# A nanobody interface on a DUF2190 family protein

The surface covered by this nanobody is a patchwork of strands and loops on a DUF2190 family protein from Micrococcaceae. It combines aromatic and aliphatic side chains, accessible backbone and several charged groups.

Target sequence: MKNQRYTHGKHIEVTFPYDRLSGEPVRVGSICGVAVKDTKSGERGTIWLDGSYDLTVTGAVASEGLPVYITAAGALNVTATSNYRFGTALGTKSAAAGPLEVVPIGYTDQTAVGA

Starting nanobody sequence: QVQLQESGGGLVAAGGSLRLSCAASGNIIESIYSGWYRQAPGKERELVASIDDEGDIKYADSVKGRFTISRDNAKNTVYLAMASLKPEDTAVYYCAALIRYENPKRPHRFSMKKYWGQGTQVTVSS

A model of the two together, with the target as the first chain:
Amino acid sequence: MKNQRYTHGKHIEVTFPYDRLSGEPVRVGSICGVAVKDTKSGERGTIWLDGSYDLTVTGAVASEGLPVYITAAGALNVTATSNYRFGTALGTKSAAAGPLEVVPIGYTDQTAVGA
Amino acid sequence: QVQLQESGGGLVAAGGSLRLSCAASGNIIESIYSGWYRQAPGKERELVASIDDEGDIKYADSVKGRFTISRDNAKNTVYLAMASLKPEDTAVYYCAALIRYENPKRPHRFSMKKYWGQGTQVTVSS
Repeated sequence: MKNQRYTHGKHIEVTFPYDRLSGEPVRVGSICGVAVKDTKSGERGTIWLDGSYDLTVTGAVASEGLPVYITAAGALNVTATSNYRFGTALGTKSAAAGPLEVVPIGYTDQTAVGA
Repeated sequence: QVQLQESGGGLVAAGGSLRLSCAASGNIIESIYSGWYRQAPGKERELVASIDDEGDIKYADSVKGRFTISRDNAKNTVYLAMASLKPEDTAVYYCAALIRYENPKRPHRFSMKKYWGQGTQVTVSS
């Protein structure tokens, strides 16, 4: 049971940058995922990196495939300026804050192997 | 679509016991995290007990040794056995779960959502 970070899909432990309840989005640098359990800032906790999640997003999303952003404080929105890329919308929604299916970027391996 | 339904609340004398149930229904594959929370009038909602998919359990200090969380995966139900109840345990008790569900629009893909029950009142008389 101690090494279960790979048992139920792609997940890792991270040091949480802020308090999160289970099911809330988390960004640590270029790593984006969703908290498994209630975790306090500064504690180690598990985030899931793959799959899709119904998350609260502020702002209109006109089509599937558009980017979803996260503020420094961990709020999901649709504005690139001053925010960080969190993931990708798998649906549409009106401008009011509300549920949206989102795929987090996870930690997609973006490291190029040098020639 | 998934729904959580709490039951088992009510009025009980101090020192008594209650067993809360949180039954999940719908297109559920598994529960990744389940938790019981409570909110007394004029107070913030607090975590009472939780259990995750690895079986790791956490309790609030105020209920350790008196409350027990357990899970029946066959029934998609999480329980909170409450013993040695005190007037200070009076609150609305909510269950919450992070649930992986079947999404017909996304075959062969994990979809997850956090759900909350509607709450059940527990009142402990002195």

Residues are numbered sequentially along each chain, without an antibody numbering scheme. All structures and outcomes come from a structural model, so they are plausible predictions that no measurement has verified.

At the outset, the binder's CDR3 pairs with the target backbone at Ser52 and Asp54 and reaches target Glu64 and Glu101, while CDR1 rests against target Ser22, Val36, Lys37 and Trp48. Each mutant is built on and compared with the incumbent, the best design up to that point.

## CDR3 along the target strand

M112L is predicted to destabilize the complex. Like methionine, binder Leu112 lies against target Trp48 and Tyr53 and pairs with the backbone of Ser52 and Asp54. Nearby, however, binder Asn103 loses its hydrogen bond to target Glu101, and binder Phe110 its backbone pairing with target Ser52. The branched side chain may seat the loop differently.

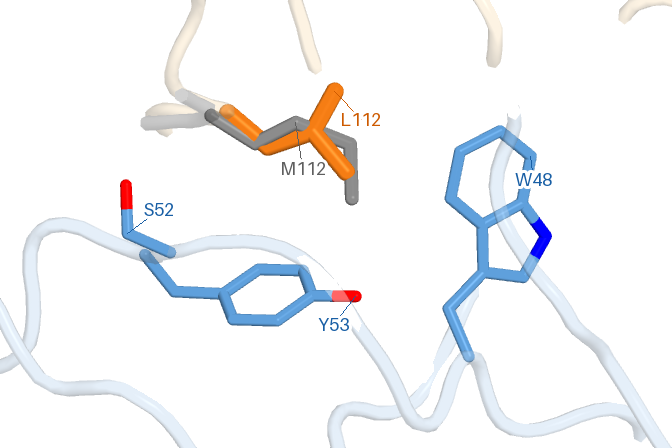
M112L beside target Trp48, Ser52 and Tyr53, with the old side chain in gray, the new one in orange and target residues in blue. Only one of the repeated predictions is pictured each time, with dashes for its possible hydrogen bonds; some don't hold up in repeat predictions, and the text doesn't count them.

R109K leaves computed binding about level. In CDR3, Arg109 only grazes target Val103, and lysine finds no lasting partner, so the exchange keeps the charge and gives up little.

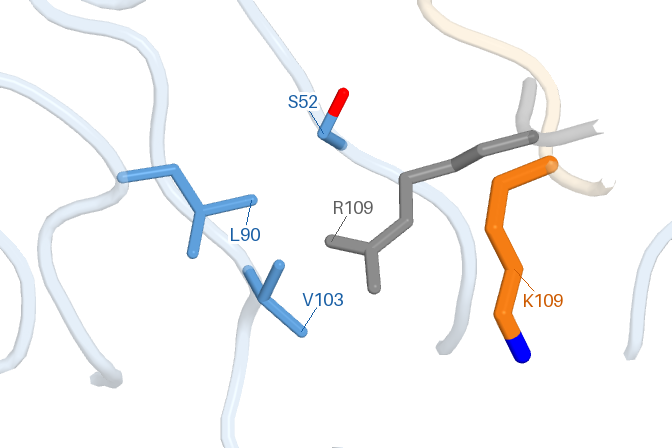
R109K with target Ser52, Leu90 and Val103.

R106K+K114L is far inferior by the score, and the model cannot place the binder reliably. In the incumbent's CDR3, Arg106 forms salt bridges with target Glu64 and Glu101, rests on Leu90 and hydrogen-bonds to its backbone. Binder Lys114 lies against target Ser22 and bonds to its backbone. Lysine lacks arginine's broad, forked head, and leucine has no side-chain donor, so either mutation could be responsible.

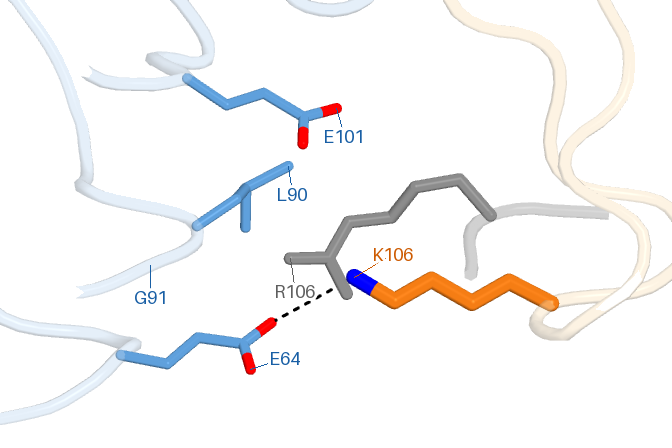
R106K with target Glu64, Leu90, Gly91 and Glu101.

With D53S+S111H, the prediction hardly moves. Serine at CDR2 position 53 gives up the aspartate's hydrogen bond to target His8, and binder Tyr33 slips off target Val36. In CDR3, His111 keeps the serine's hydrogen bonds to target Ser52 and Glu101. The His8 bond appears dispensable, unless histidine offsets its loss.

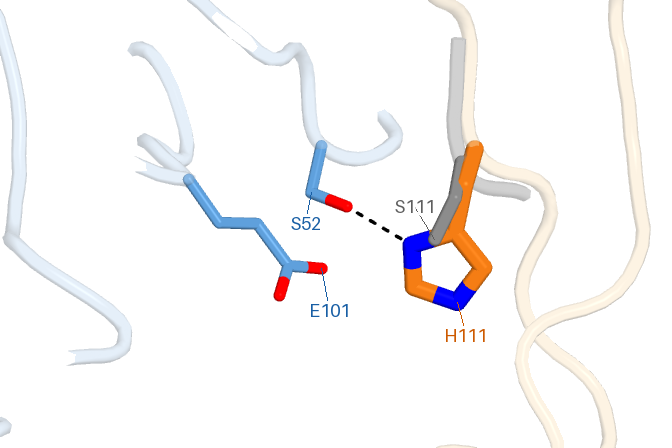
S111H with target Ser52 and Glu101.

## The two ends of CDR3 and the charged contacts

Computed binding falls sharply with L98S, which yields no dependable pose. Binder Leu98, at the start of CDR3, sits against target Gly23 and Val36. Glycine leaves room for a nonpolar side chain to approach closely, and a small polar serine probably cannot fill that space.

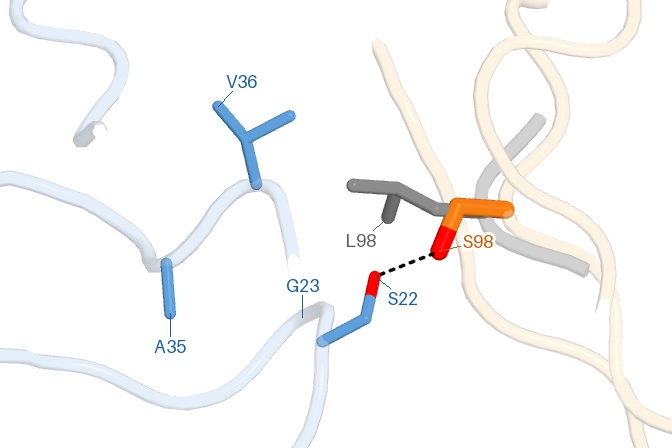
L98S with target Ser22, Gly23, Ala35 and Val36.

K113R comes out even in the prediction. Lysine and arginine at this CDR3 position both lean on target Asp54, offering a long, positively charged side chain beside an acid.

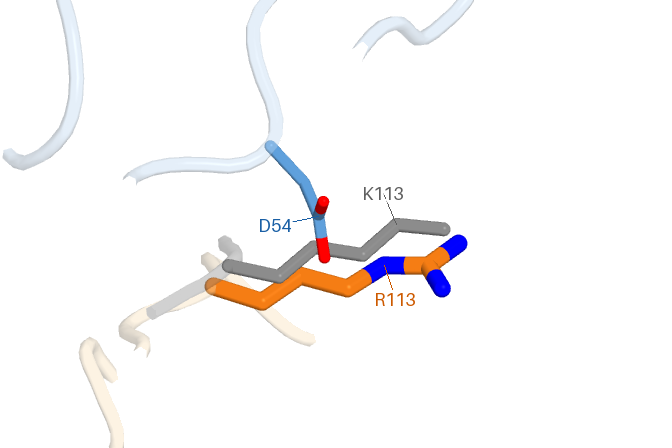
K113R with target Asp54.

K58E+S111R is predicted to stabilize the complex and becomes the incumbent. In CDR2, Lys58 had no regular partner, whereas Glu58 forms a salt bridge with target Lys37. Binder Arg111 replaces the serine's hydrogen bonds with salt bridges to target Asp54 and Glu101, and also lies against Glu101. Binder Arg106 loses its bond to the target Leu90 backbone. Better charge matching plausibly explains the gain, though this mutant cannot divide the credit.

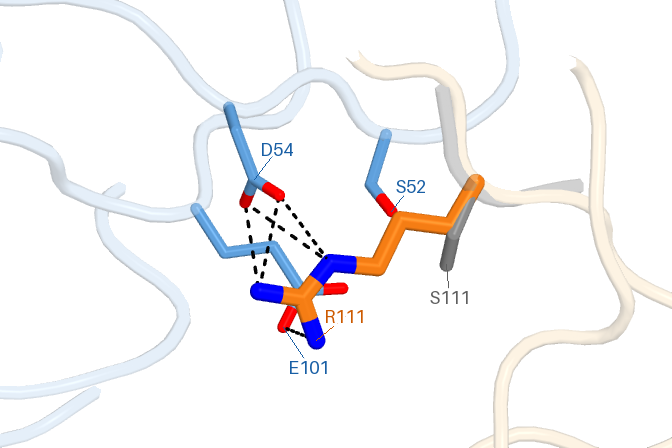
S111R with target Ser52, Asp54 and Glu101.

L98M+K114R is predicted to impair binding severely, leaving the binder's placement uncertain. Methionine preserves the nonpolar character of binder Leu98 against target Gly23, and arginine the charge of binder Lys114 at target Ser22. This region may therefore be sensitive to shape, although neither mutation is isolated.

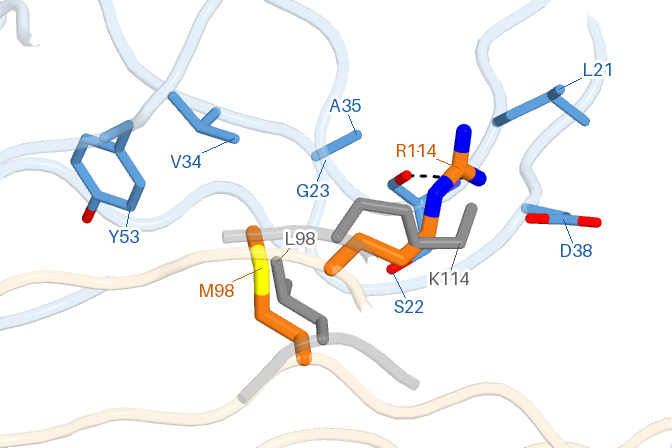
L98M+K114R with target Leu21, Ser22, Gly23, Val34, Ala35, Asp38 and Tyr53.

E58D makes no appreciable difference to the score. The shorter acid in CDR2 still forms the salt bridge with target Lys37, whose flexible side chain can presumably adjust.

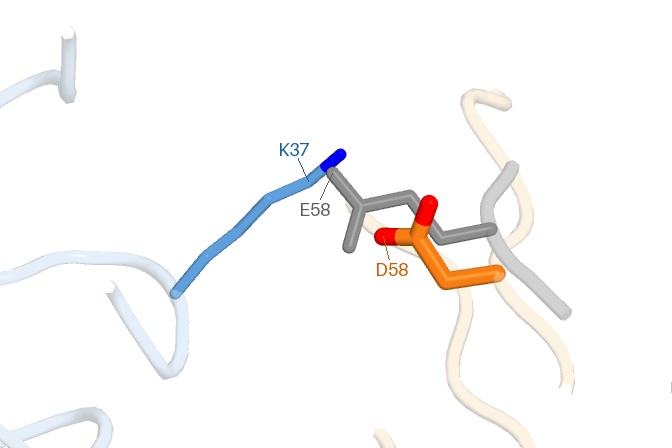
E58D with target Lys37.

## CDR1 and its partners across the interface

Y33Q+R109I comes out behind in the prediction. In CDR1, the Tyr33 ring spreads over target Ser22, Val36 and Lys37, whereas glutamine offers only a hydrogen bond to Ser22. Binder Ile109 gains packing on target Gly51 and Ser52, where arginine had none. Loss of the ring is a plausible cause, but the two effects are entangled.

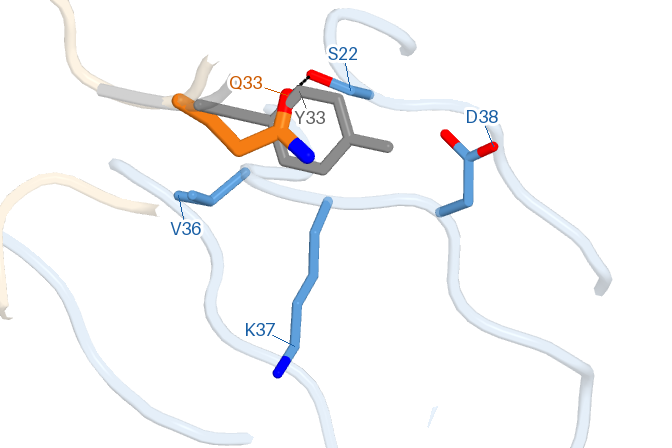
Y33Q, from Y33Q+R109I, with target Ser22, Val36, Lys37 and Asp38.

For Y33Q+N103E, computed binding drops steeply and no credible pose emerges. The binder again gives up its Tyr33 ring, and in CDR3 an acid replaces Asn103, which hydrogen-bonds to target Glu101. Repulsion between the glutamates could explain why this pair fares worse than the previous one, though Ile109 is also absent here.

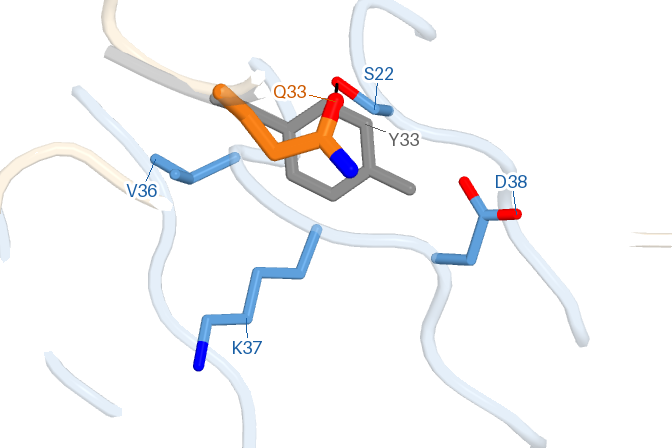
Y33Q, from Y33Q+N103E, with target Ser22, Val36, Lys37 and Asp38.

E58K+R109L roughly matches the incumbent by the score. The restored binder Lys58 loses the salt bridge to target Lys37 and merely brushes Asp38, while binder Leu109 settles against target Gly51 and Ser52. Either the new packing compensates, or the bridge contributes little and Arg111 supplied most of the earlier gain.

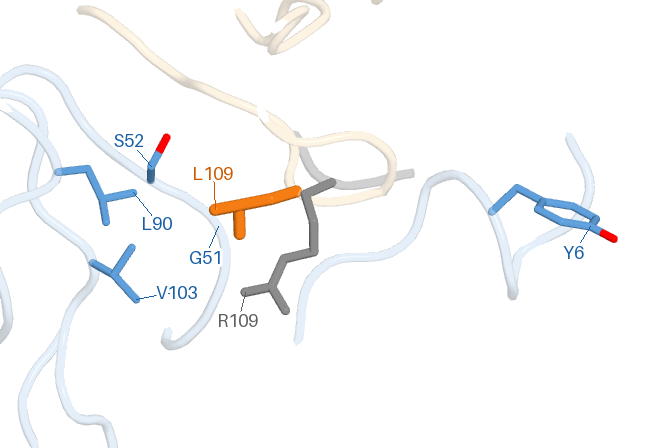
R109L with target Tyr6, Gly51, Ser52, Leu90 and Val103.

I32L+K114Y is predicted to destabilize the complex greatly, and its pose is unresolved. In the incumbent, Ile32 of CDR1 rests on target Trp48, and binder Lys114 bonds to the target Ser22 backbone. Leucine shifts a branch point, while tyrosine replaces a slender cation with a bulky ring. Suspicion falls on position 114, whose replacements have all accompanied large losses, but always with a second mutation.

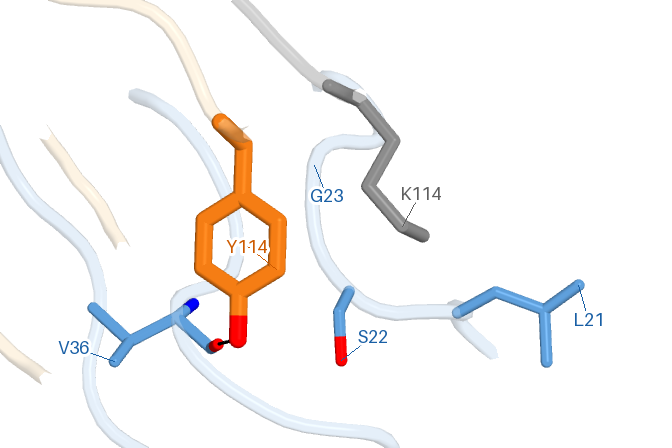
K114Y with target Leu21, Ser22, Gly23 and Val36.

## CDR3 beside the target's N-terminal loop

E102D has little effect on computed binding. Binder Glu102 hydrogen-bonds to target Tyr6 and lies against it, while the shorter aspartate keeps no regular contact. That interaction seems to count for little in this design.

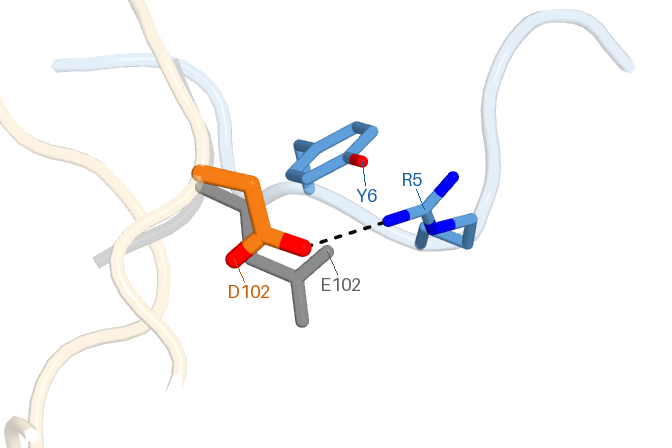
E102D with target Arg5 and Tyr6.

H108G is predicted to improve binding and is carried forward as the incumbent. Binder His108 only skims target Arg5 and Tyr6, and glycine just skims Tyr6, so these contacts do not explain the gain. Glycine may relieve crowding or let CDR3 adopt a more favorable backbone shape.

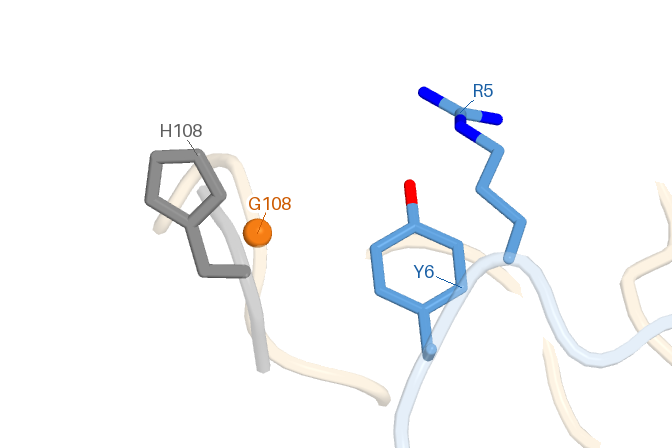
H108G with target Arg5 and Tyr6.

## The patch around target Val36 and the CDR3 edge

Y33D falls far behind in the prediction. Binder Asp33 still touches target Val36 and forms a salt bridge with Lys37, which also picks up contacts from binder Ser50, Asp52 and Asp56. However, the ring's packing on target Ser22 and Lys37 disappears, binder Glu58 loses its salt bridge, and binder Lys114 no longer rests on target Ser22. The new polar contacts apparently cannot replace broad aromatic coverage, a reading consistent with both glutamine mutants.

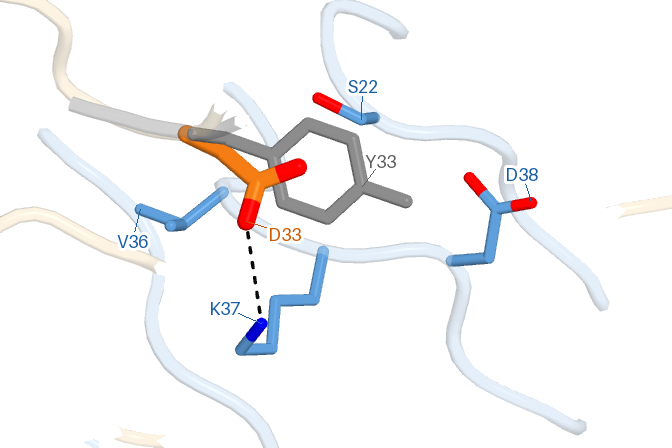
Y33D with target Ser22, Val36, Lys37 and Asp38.

I32L+L98P is inferior by the score. Binder Leu32 keeps target Trp48 and adds Val36, while binder Pro98 meets target Ser22 and Trp48 in place of Gly23. Binder Glu30 gains a hydrogen bond to target Trp48, Tyr33 takes over from Tyr37 in packing on target Asp38, and Asp52 replaces Glu58 as the salt-bridge partner of target Lys37. Proline's constrained ring may drive this rearrangement, but its effect is not isolated.

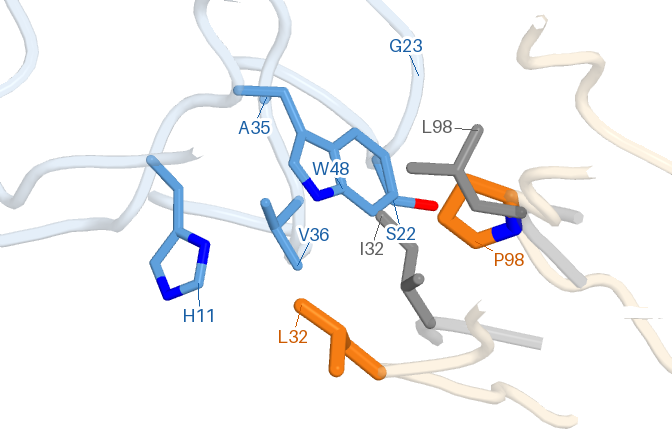
I32L+L98P with target His11, Ser22, Gly23, Ala35, Val36 and Trp48.

R109K, now made on the incumbent carrying Gly108, again leaves computed binding essentially unchanged. Neither basic side chain holds a lasting contact with the target.

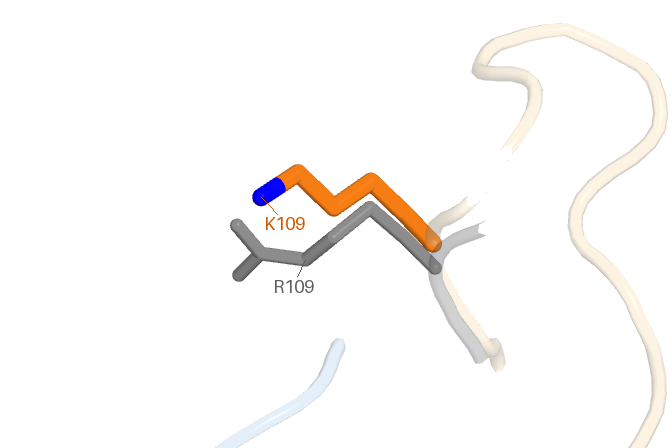
R109K, with no target residue near enough to be drawn.

## What the target asks of a binder

The best design overall carries K58E+H108G+S111R. It is far superior to the starting nanobody by the score, and its interface is modelled with confidence.

Final nanobody sequence: QVQLQESGGGLVAAGGSLRLSCAASGNIIESIYSGWYRQAPGKERELVASIDDEGDIEYADSVKGRFTISRDNAKNTVYLAMASLKPEDTAVYYCAALIRYENPKRPGRFRMKKYWGQGTQVTVSS

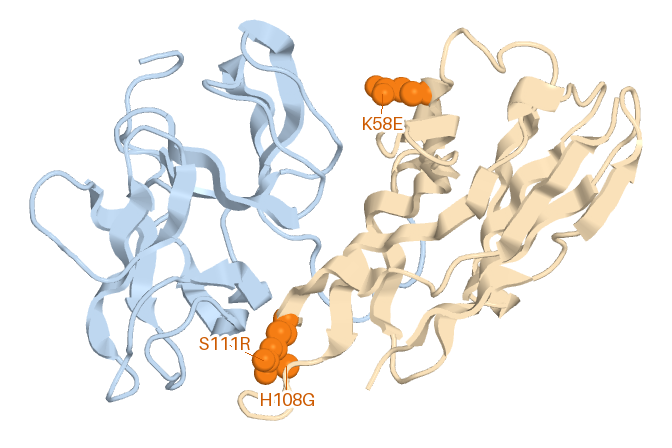
The whole final complex, with the target in pale blue, the binder in pale orange and side chains that differ from the start as orange spheres.

The predictions favor a CDR3 that pairs with the backbone of target Ser52 and Asp54 through binder Phe110 and Met112, with methionine preferred to leucine against target Trp48 and Tyr53. They also favor nonpolar coverage around target Ser22, Gly23 and Val36, supplied by an aromatic ring at binder position 33 and leucine at 98. Single mutations support the choices at 33, 98 and 112 most directly.

Facing target Asp54, Glu64 and Glu101, the favored design places arginines at 106 and 111, a neutral hydrogen-bond donor at 103 and either basic residue at 113. It keeps Lys114 at the target Ser22 backbone and Ile32 on target Trp48. Apart from 113, these preferences rest on paired mutations. Glycine is favored over histidine at binder position 108, either acid at 58 can meet target Lys37, and positions 102 and 109 tolerate conservative changes.

The predictions argue against small polar residues at binder positions 33 and 98 and, less certainly, against replacing Lys114 or placing an acid beside target Glu101. An added salt bridge is not expected to help when it costs the packing around it.